# Reviewing a minibinder against a ChsH2 zinc ribbon protein

The surface this binder covers is a set of strands, rich in leucine, valine and threonine, bordered by loops that carry charged and polar side chains. It belongs to a ChsH2 rubredoxin-like zinc ribbon domain-containing protein, shown here as what may be a single domain. All structures and binding effects are model predictions, and experiments could show something different.

Target sequence: MVSLPAYRCTGCGTVSQPRRARCRQCGRTDVEQVELRRGKLLTFTRVTATRPGYPSPMILCLAEFEYGVKLVAQVDDASPELEMEVRPKVLGARAERTDQPADVVLVRSPPAGDL

Starting binder, 94 residues: HSFSEKSYEYIIIQAIILILRHLIKKKKKKKETEEDDSEDDEEVEELFEQFAQFLRQNGFPPEVIGMFQFFFNNFVGENGNYERALEKLERLIQ

The two are predicted to dock like this:
Amino acid sequence: MVSLPAYRCTGCGTVSQPRRARCRQCGRTDVEQVELRRGKLLTFTRVTATRPGYPSPMILCLAEFEYGVKLVAQVDDASPELEMEVRPKVLGARAERTDQPADVVLVRSPPAGDL
Amino acid sequence: HSFSEKSYEYIIIQAIILILRHLIKKKKKKKETEEDDSEDDEEVEELFEQFAQFLRQNGFPPEVIGMFQFFFNNFVGENGNYERALEKLERLIQ
């Protein structure tokens, strides 16, 4: 299963992505890594090109993942639905170093029976 | 080039629209449940940081992040009417 790293403050439990120098809530610097695996699409918008020759429309979304973490990303799904379950998809061949938040899009999770 | 410049403004306006829609929906939900809205400032800051991170991850230059900050401050950061701000921006992209 693909996941994204996020960082939980050991002092107050606030989770951030990406890692911050100091916790936005309490100012402490000690974190533990946690994983974001599944999210819920909260809202989206279709971004269309304004010029000829621009690629097909991009779907930009806001999704909520574990620990209440909000993530803004593209959705690789032609017909997104509010509240649909999404999961991260890492683009490119850099999986082993990766999990730093480069090149991530979201995809619709398959139905549970198809996993 | 001019293609990139218009695409940057359009994406930023769409992001602000997305943020405003979320904040409006959350405000209506809090009214229905009578929840305290003291956490809104933290979520607004988180939303800014998440979109700024999206721009960095997708290779947008730093001046685009500055443009996003400007639009964010003017349409989201003010203690204004989110619904009116949304109407203005939706007209701009029509």
């Amino acid at each position: 299963m693909v996941s994204l790293p996020a960082y939980r403050c050991t002092g107050c439990g606030t989770v951030s992505q990406p890692r911050r120098a100091r916790c936005r809530q309490c100012g402490r610097t000690d974190v533990e890594q946690v994983e974001l695996r599944r999210g819920k699409l909260l809202t989206f918008t279709r971004v269309t090109a304004t010029r000829p020759g621009y690629p097909s429309p991009m779907i930009l979304c806001l999704a909520e993942f574990e620990y209440g973490v909000k993530l803004v990303a593209q959705v690789d799904d032609a017909s997104p639905e509010l509240e649909m379950e999404v999961r991260p998809k890492v683009l490119g061949a850099r999986a082993e170093r990766t999990d730093q938040p480069a090149d991530v899009v979201l995809v619709r999770s398959p139905p549970a029976g198809d996993l | 080039h001019s293609f990139s410049e218009k695409s940057y403004e359009y994406i930023i306006i769409q992001a602000i629209i997305l943020i405003l829609r979320h904040l409006i929906k959350k405000k209506k939900k809090k009214k229905e449940t009578e929840e305290d809205d003291s956490e809104d400032d933290e979520e607004v800051e988180e939303l800014f940081e998440q979109f700024a991170q999206f721009l960095r991850q997708n290779g947008f230059p730093p001046e685009v992040i500055g443009m996003f900050q400007f639009f964010f401050n003017n349409f989201v950061g003010e203690n204004g009417n989110y619904e009116r701000a949304l109407e203005k921006l939706e007209r701009l992209i029509q």

At the start, the binder's first helix lies along target Thr43 to Val47, while its second covers target Leu60, Leu62 and Lys70 to Gln74. Its N-terminal loop reaches target Arg51. Replacements always refer to the binder, and each variant is compared with the template, the best design up to that point.

## The N-terminal loop and the two helices

Ser2→Asn + Ser7→Ala leaves computed binding about level, so the starting design remains the template. Asn2 gives up the serine's hydrogen bond to target Arg51, and Ala7 only grazes target Ala49. That peripheral hydrogen bond appears dispensable.

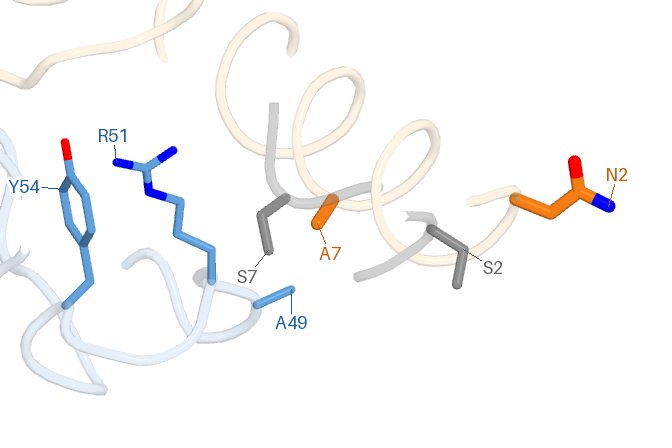
Ser2→Asn and Ser7→Ala near target Ala49, Arg51 and Tyr54, with old side chains in gray, new ones in orange and target residues in blue. Throughout, dashed lines are the polar contacts of just the one model drawn; a bond that most other predictions lack is treated as absent in the text.

With Ser4→Gln + Gln14→Glu, computed binding goes down. Gln4 brushes target Arg51, where serine had no stable contact. Glu14 keeps the glutamine's hydrogen bond to target Thr45 and its packing on Thr45 and Val47, but binder Tyr10 loses target Val47 and binder Gln57 loses target Pro101. A charge may be costly against this uncharged strand segment, though the pairing leaves that unproven.

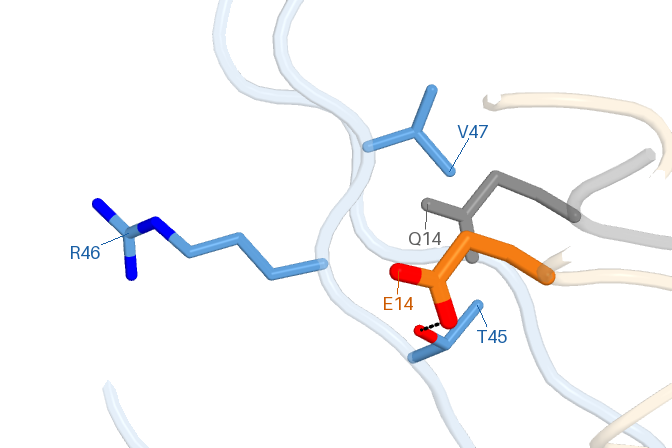
Gln14→Glu beside target Thr45, Arg46 and Val47.

Ser2→Asn + Glu46→Asp ranks worse. Asn2 again lets go of target Arg51. On the second helix, Glu46 packed against target Lys70 and hydrogen-bonded to its backbone, whereas the shorter aspartate forms a salt bridge with target Arg20. Since Asn2 was tolerated earlier, losing the reach to Lys70 is the likelier cause.

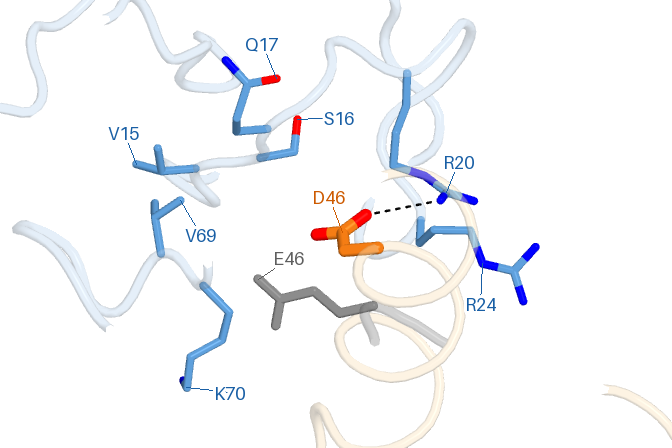
Glu46→Asp with target Gln17, Arg20, Arg24 and Lys70 among the surrounding residues.

Phe3→Tyr + Gln57→Glu is predicted to diminish binding. Tyr3 fails to keep the phenylalanine's packing on target Arg51. Near the end of the second helix, Glu57 trades packing on target Pro101 for a hydrogen bond from its own backbone to target Arg94. Either loss could matter.

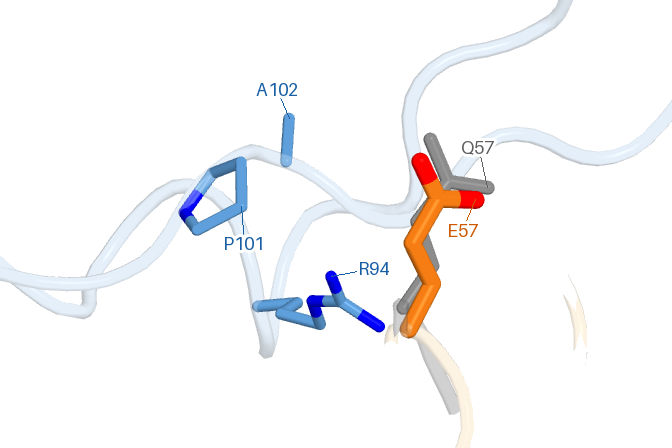
Gln57→Glu near target Arg94, Pro101 and Ala102.

Phe3→Trp + Gln53→Val ranks about the same as the template and is not kept. Tryptophan preserves the packing on target Arg51, in keeping with the way aromatic rings often lie against arginine. Position 53, on the second helix, switches from target Pro18 to Pro101, and binder Gln57 gains a hydrogen bond to the backbone of target Ala102.

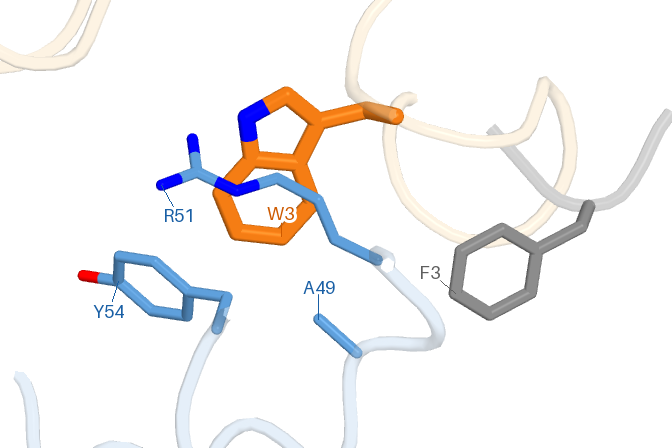
Phe3→Trp near target Ala49, Arg51 and Tyr54, with the old binder laid onto the new pose.

Phe3→Asp + Ile11→Trp is predicted to destabilize the complex. Despite its complementary charge, Asp3 makes no lasting contact with target Arg51. In the first helix, Ile11 only skimmed target Val47, while Trp11 packs on target Met58 and Leu60. Binder Phe51 meanwhile loses that leucine, and binder Asn58 loses its hydrogen bond to target Gln74, so the large ring may be displacing its neighbours.

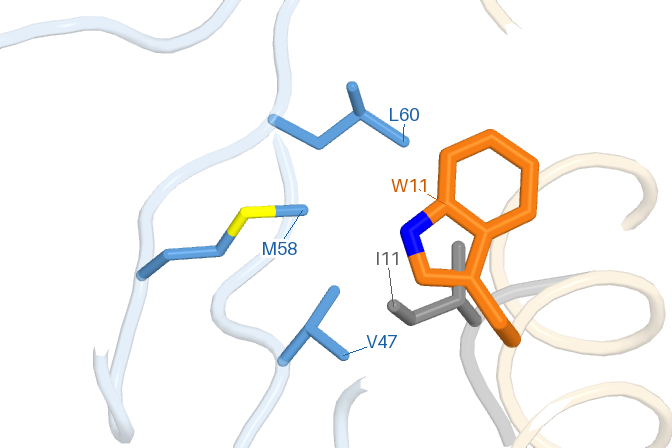
Ile11→Trp beside target Val47, Met58 and Leu60.

## Over the target's strands

Tyr10→Arg + His22→Tyr makes little difference to computed binding, and the template stands. Tyr10 packed on target Val47 and Thr48, whereas arginine only brushes Thr48 and Ala49. Further along the first helix, Tyr22 keeps the histidine's contact with target Leu62 and adds Leu42 and Lys70. A loss and a gain may cancel, or both may be minor.

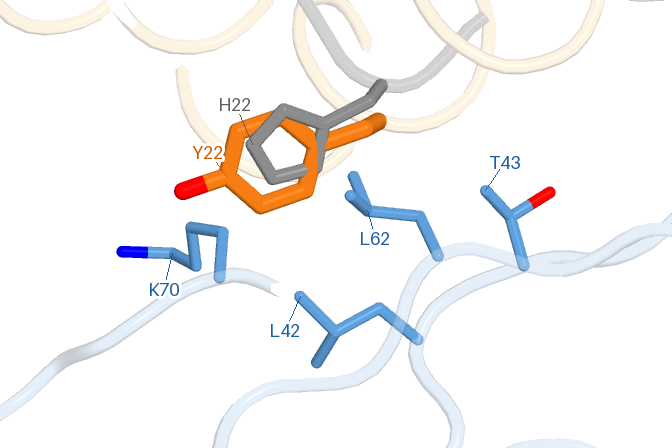
His22→Tyr among target Leu42, Thr43, Leu62 and Lys70.

Arg21→Lys + Gln50→Leu is predicted to boost binding and becomes the template. Arg21 lightly touched target Thr43 to Thr45, and lysine grazes only Thr43. In the second helix, Gln50 hydrogen-bonded to the backbone of target Gln17 and packed on Lys70, Leu71 and Val72, while leucine retains just Lys70.

Elsewhere, binder Gln57 gains a hydrogen bond to the backbone of target Ala102, but the Glu43 salt bridge to target Lys70 disappears, as does the packing of Phe51 on target Leu60 and Gln53 on target Pro18. The contacts do not explain the gain. Leucine may favor the helix and be easier to bury than an amide, but neither replacement is tested alone.

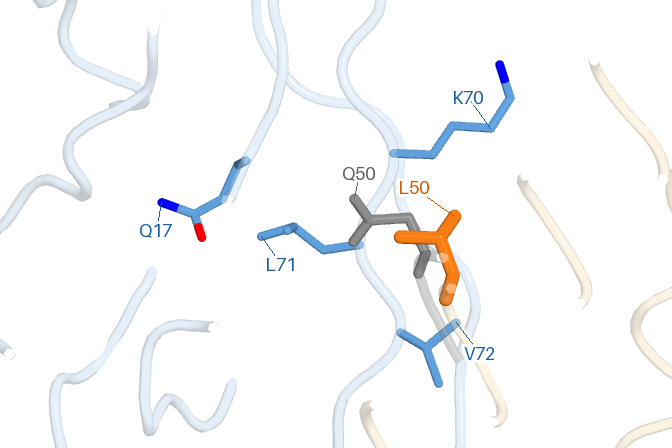
Gln50→Leu beside target Gln17, Lys70, Leu71 and Val72.

Computed binding drops with Glu43→His + Phe51→Leu. His43 loses the glutamate's faint contact with target Lys70. Leu51, in the middle of the second helix, still packs on target Val72, and binder Glu46 gains a salt bridge to target Arg24. The smaller leucine may fill the space less well, or removing an acid near Lys70 may carry a cost.

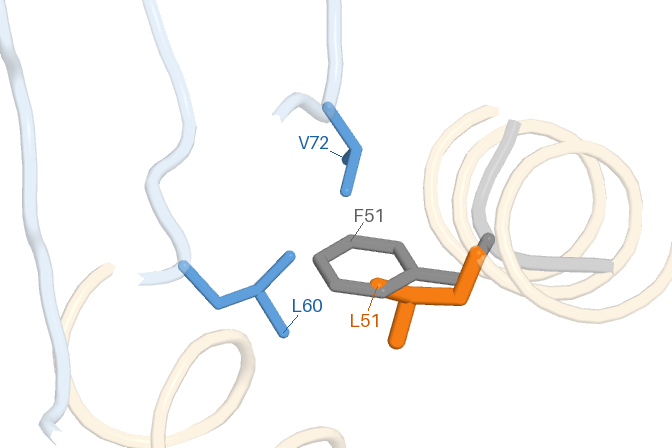
Phe51→Leu next to target Leu60 and Val72.

Phe51→Tyr + Gln57→Arg ranks far worse. Tyr51 adds target Leu60 to the existing Val72 contact. Arg57 keeps the hydrogen bond to the backbone of target Ala102, adds another to the backbone of Val72 and packs on Asp103. These richer contacts do not account for the result. Burying a hydroxyl among nonpolar side chains, or accommodating a long charged one, could outweigh them.

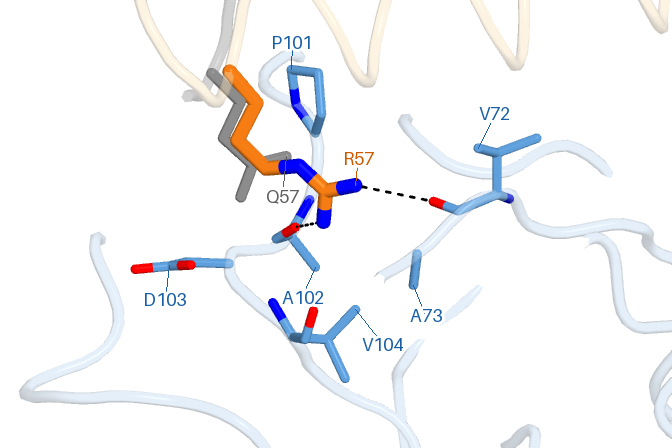
Gln57→Arg with target Val72, Ala73 and Pro101 to Val104.

## The rims at target Arg51 and Glu83

Phe60→Tyr + Gly77→Val is predicted to stabilize the complex, and both replacements are carried forward. In the loop after the second helix, Tyr60 just reaches target Arg51, where phenylalanine had no stable contact. Position 77, in the third helix, holds no contact with the target before or after. The interface offers little explanation, and replacing a flexible glycine may instead steady the binder's fold.

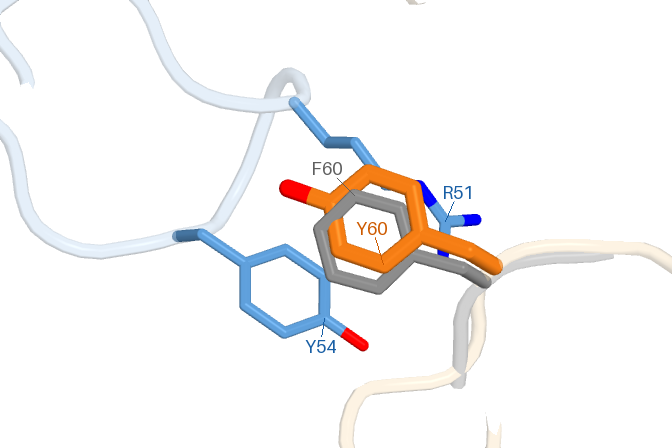
Phe60→Tyr near target Arg51 and Tyr54.

With Lys25→Arg + Tyr60→Glu, computed binding goes up, making this the new template. Late in the first helix, Arg25 keeps the lysine's hydrogen bond to the backbone of target Leu42 and its salt bridge to Glu83, and adds packing on Leu82. Glu60 turns a glancing contact with target Arg51 into a salt bridge, and both hydrogen-bonds to and packs on target Tyr54.

Binder Glu5 and Lys6 also engage target Thr48, Thr50 and Arg51, although some packing on target Thr45, Val47 and Gln74 is lost. Complementary charges at both rims plausibly secure the binder, but the contribution of each replacement is unresolved.

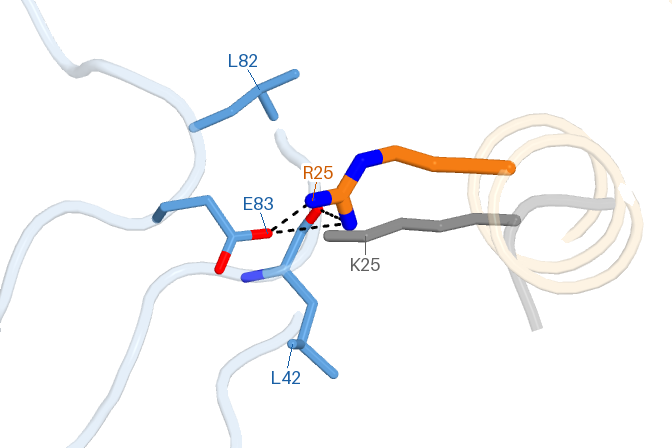
Lys25→Arg beside target Leu42, Leu82 and Glu83.

## Along the first helix and its neighbours

Tyr10→Asn + Glu43→Gln leaves the ranking essentially unchanged and is set aside. Asn10 keeps target Ala49 but loses the tyrosine's packing on Val47 and hydrogen bond to Thr48. Gln43 drops the light contact with target Lys70. Binder Glu5 and Lys6 release the target loop, while new packing, including binder Tyr8 on target Arg51 and Ile11 on target Met58, may compensate. The tolerance of Gln43 also hints that Leu51 caused the earlier drop.

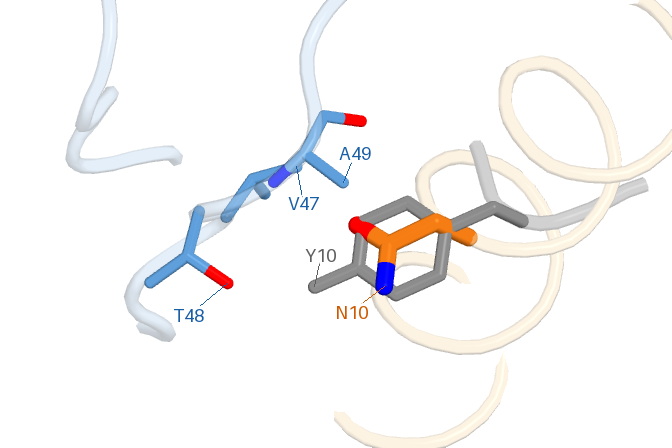
Tyr10→Asn near target Val47, Thr48 and Ala49.

Tyr8→Met + Gln14→His has no clear effect on computed binding, so the template stays. Methionine, like tyrosine, only skims target Arg51. His14 preserves the hydrogen bond to target Thr45 and the packing on Val47, and also packs on Thr45. Set beside the glutamate variant, this suggests that a largely neutral hydrogen-bonding side chain suits the site.

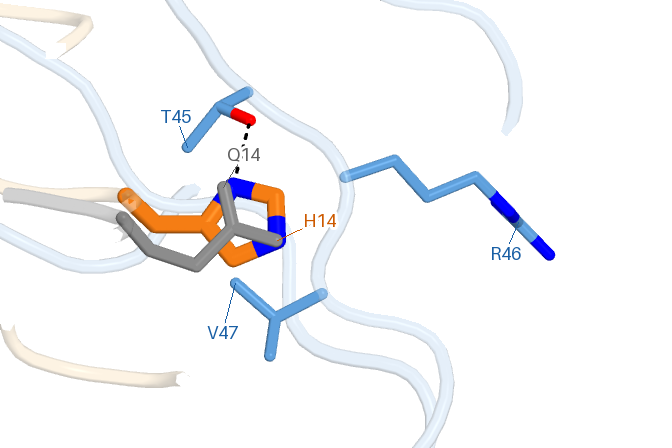
Gln14→His beside target Thr45, Arg46 and Val47.

His22→Tyr + Leu55→Met ranks level with the template and is not adopted. Either ring at position 22 packs on target Leu42, Thr43 and Leu62, and either side chain at position 55, on the second helix, merely grazes target Tyr54. Similar chemistry and unchanged partners fit the flat result.

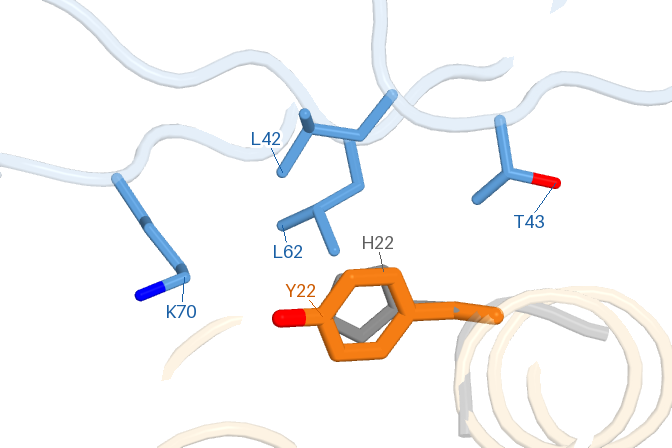
His22→Tyr with target Leu42, Thr43, Leu62 and Lys70.

Leu18→Ala + Leu50→Gly is predicted to diminish binding sharply. Leu18 packed across target Thr43, Phe44, Thr45, Leu60 and Cys61, whereas alanine keeps only Thr45 and forms a hydrogen bond from its backbone to Thr43. Gly50 loses target Lys70 and hardly reaches Val72. A new salt bridge from binder Glu42 to target Arg24 does not make up the difference. The pair probably hollows out the interface, and glycine may also loosen the second helix.

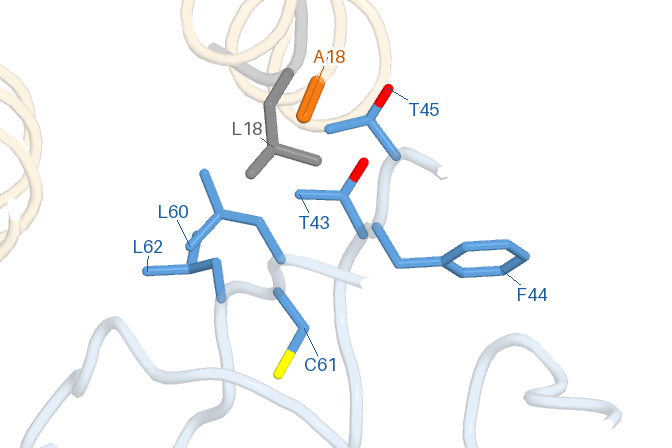
Leu18→Ala over target Thr43 to Thr45 and Leu60 to Leu62.

## What the target wants from a binder

The best design carries Arg21→Lys + Lys25→Arg + Gln50→Leu + Phe60→Glu + Gly77→Val. It ranks far better than the start, and its interface is predicted with confidence.

Final binder: HSFSEKSYEYIIIQAIILILKHLIRKKKKKKETEEDDSEDDEEVEELFELFAQFLRQNGEPPEVIGMFQFFFNNFVVENGNYERALEKLERLIQ

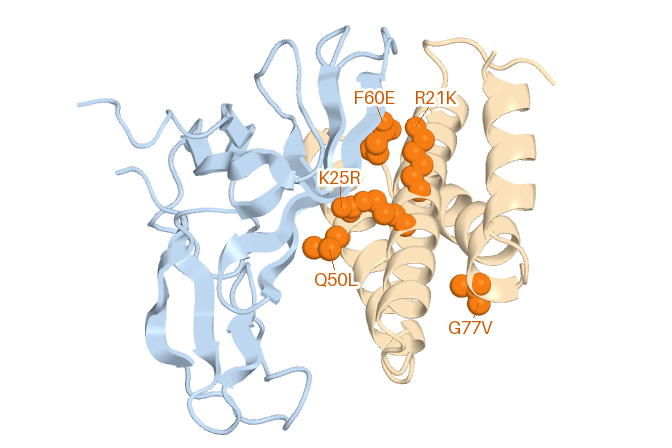
The whole final complex, with the target in pale blue, the binder in pale orange and the side chains that differ from the start as orange spheres.

The predictions favor a nonpolar centre, with binder Leu18, Leu47, Phe51 and Phe54 covering target Met58, Leu60, Leu62, Val72 and the Thr43 to Thr45 strand, and Leu50 resting on target Lys70. Around it, they favor glutamine or histidine at binder position 14 for target Thr45, and glutamine at 57 for target Pro101 and Ala102. Histidine and tyrosine both suit position 22, while position 10 appears flexible.

At the rims, the favored design matches charges: binder Arg25 and Lys29 with target Glu83, binder Glu46 with target Lys70, and binder Glu60 with target Arg51 and its neighbour Tyr54.

Although every replacement was tested in a pair, the predictions argue against stripping down binder positions 18 and 50 together, shortening Glu46, putting tryptophan at 11, placing an acid at 14 or either charge at 57, and exchanging Phe51 for leucine or tyrosine. Added contacts alone are a poor guide to computed binding on this surface.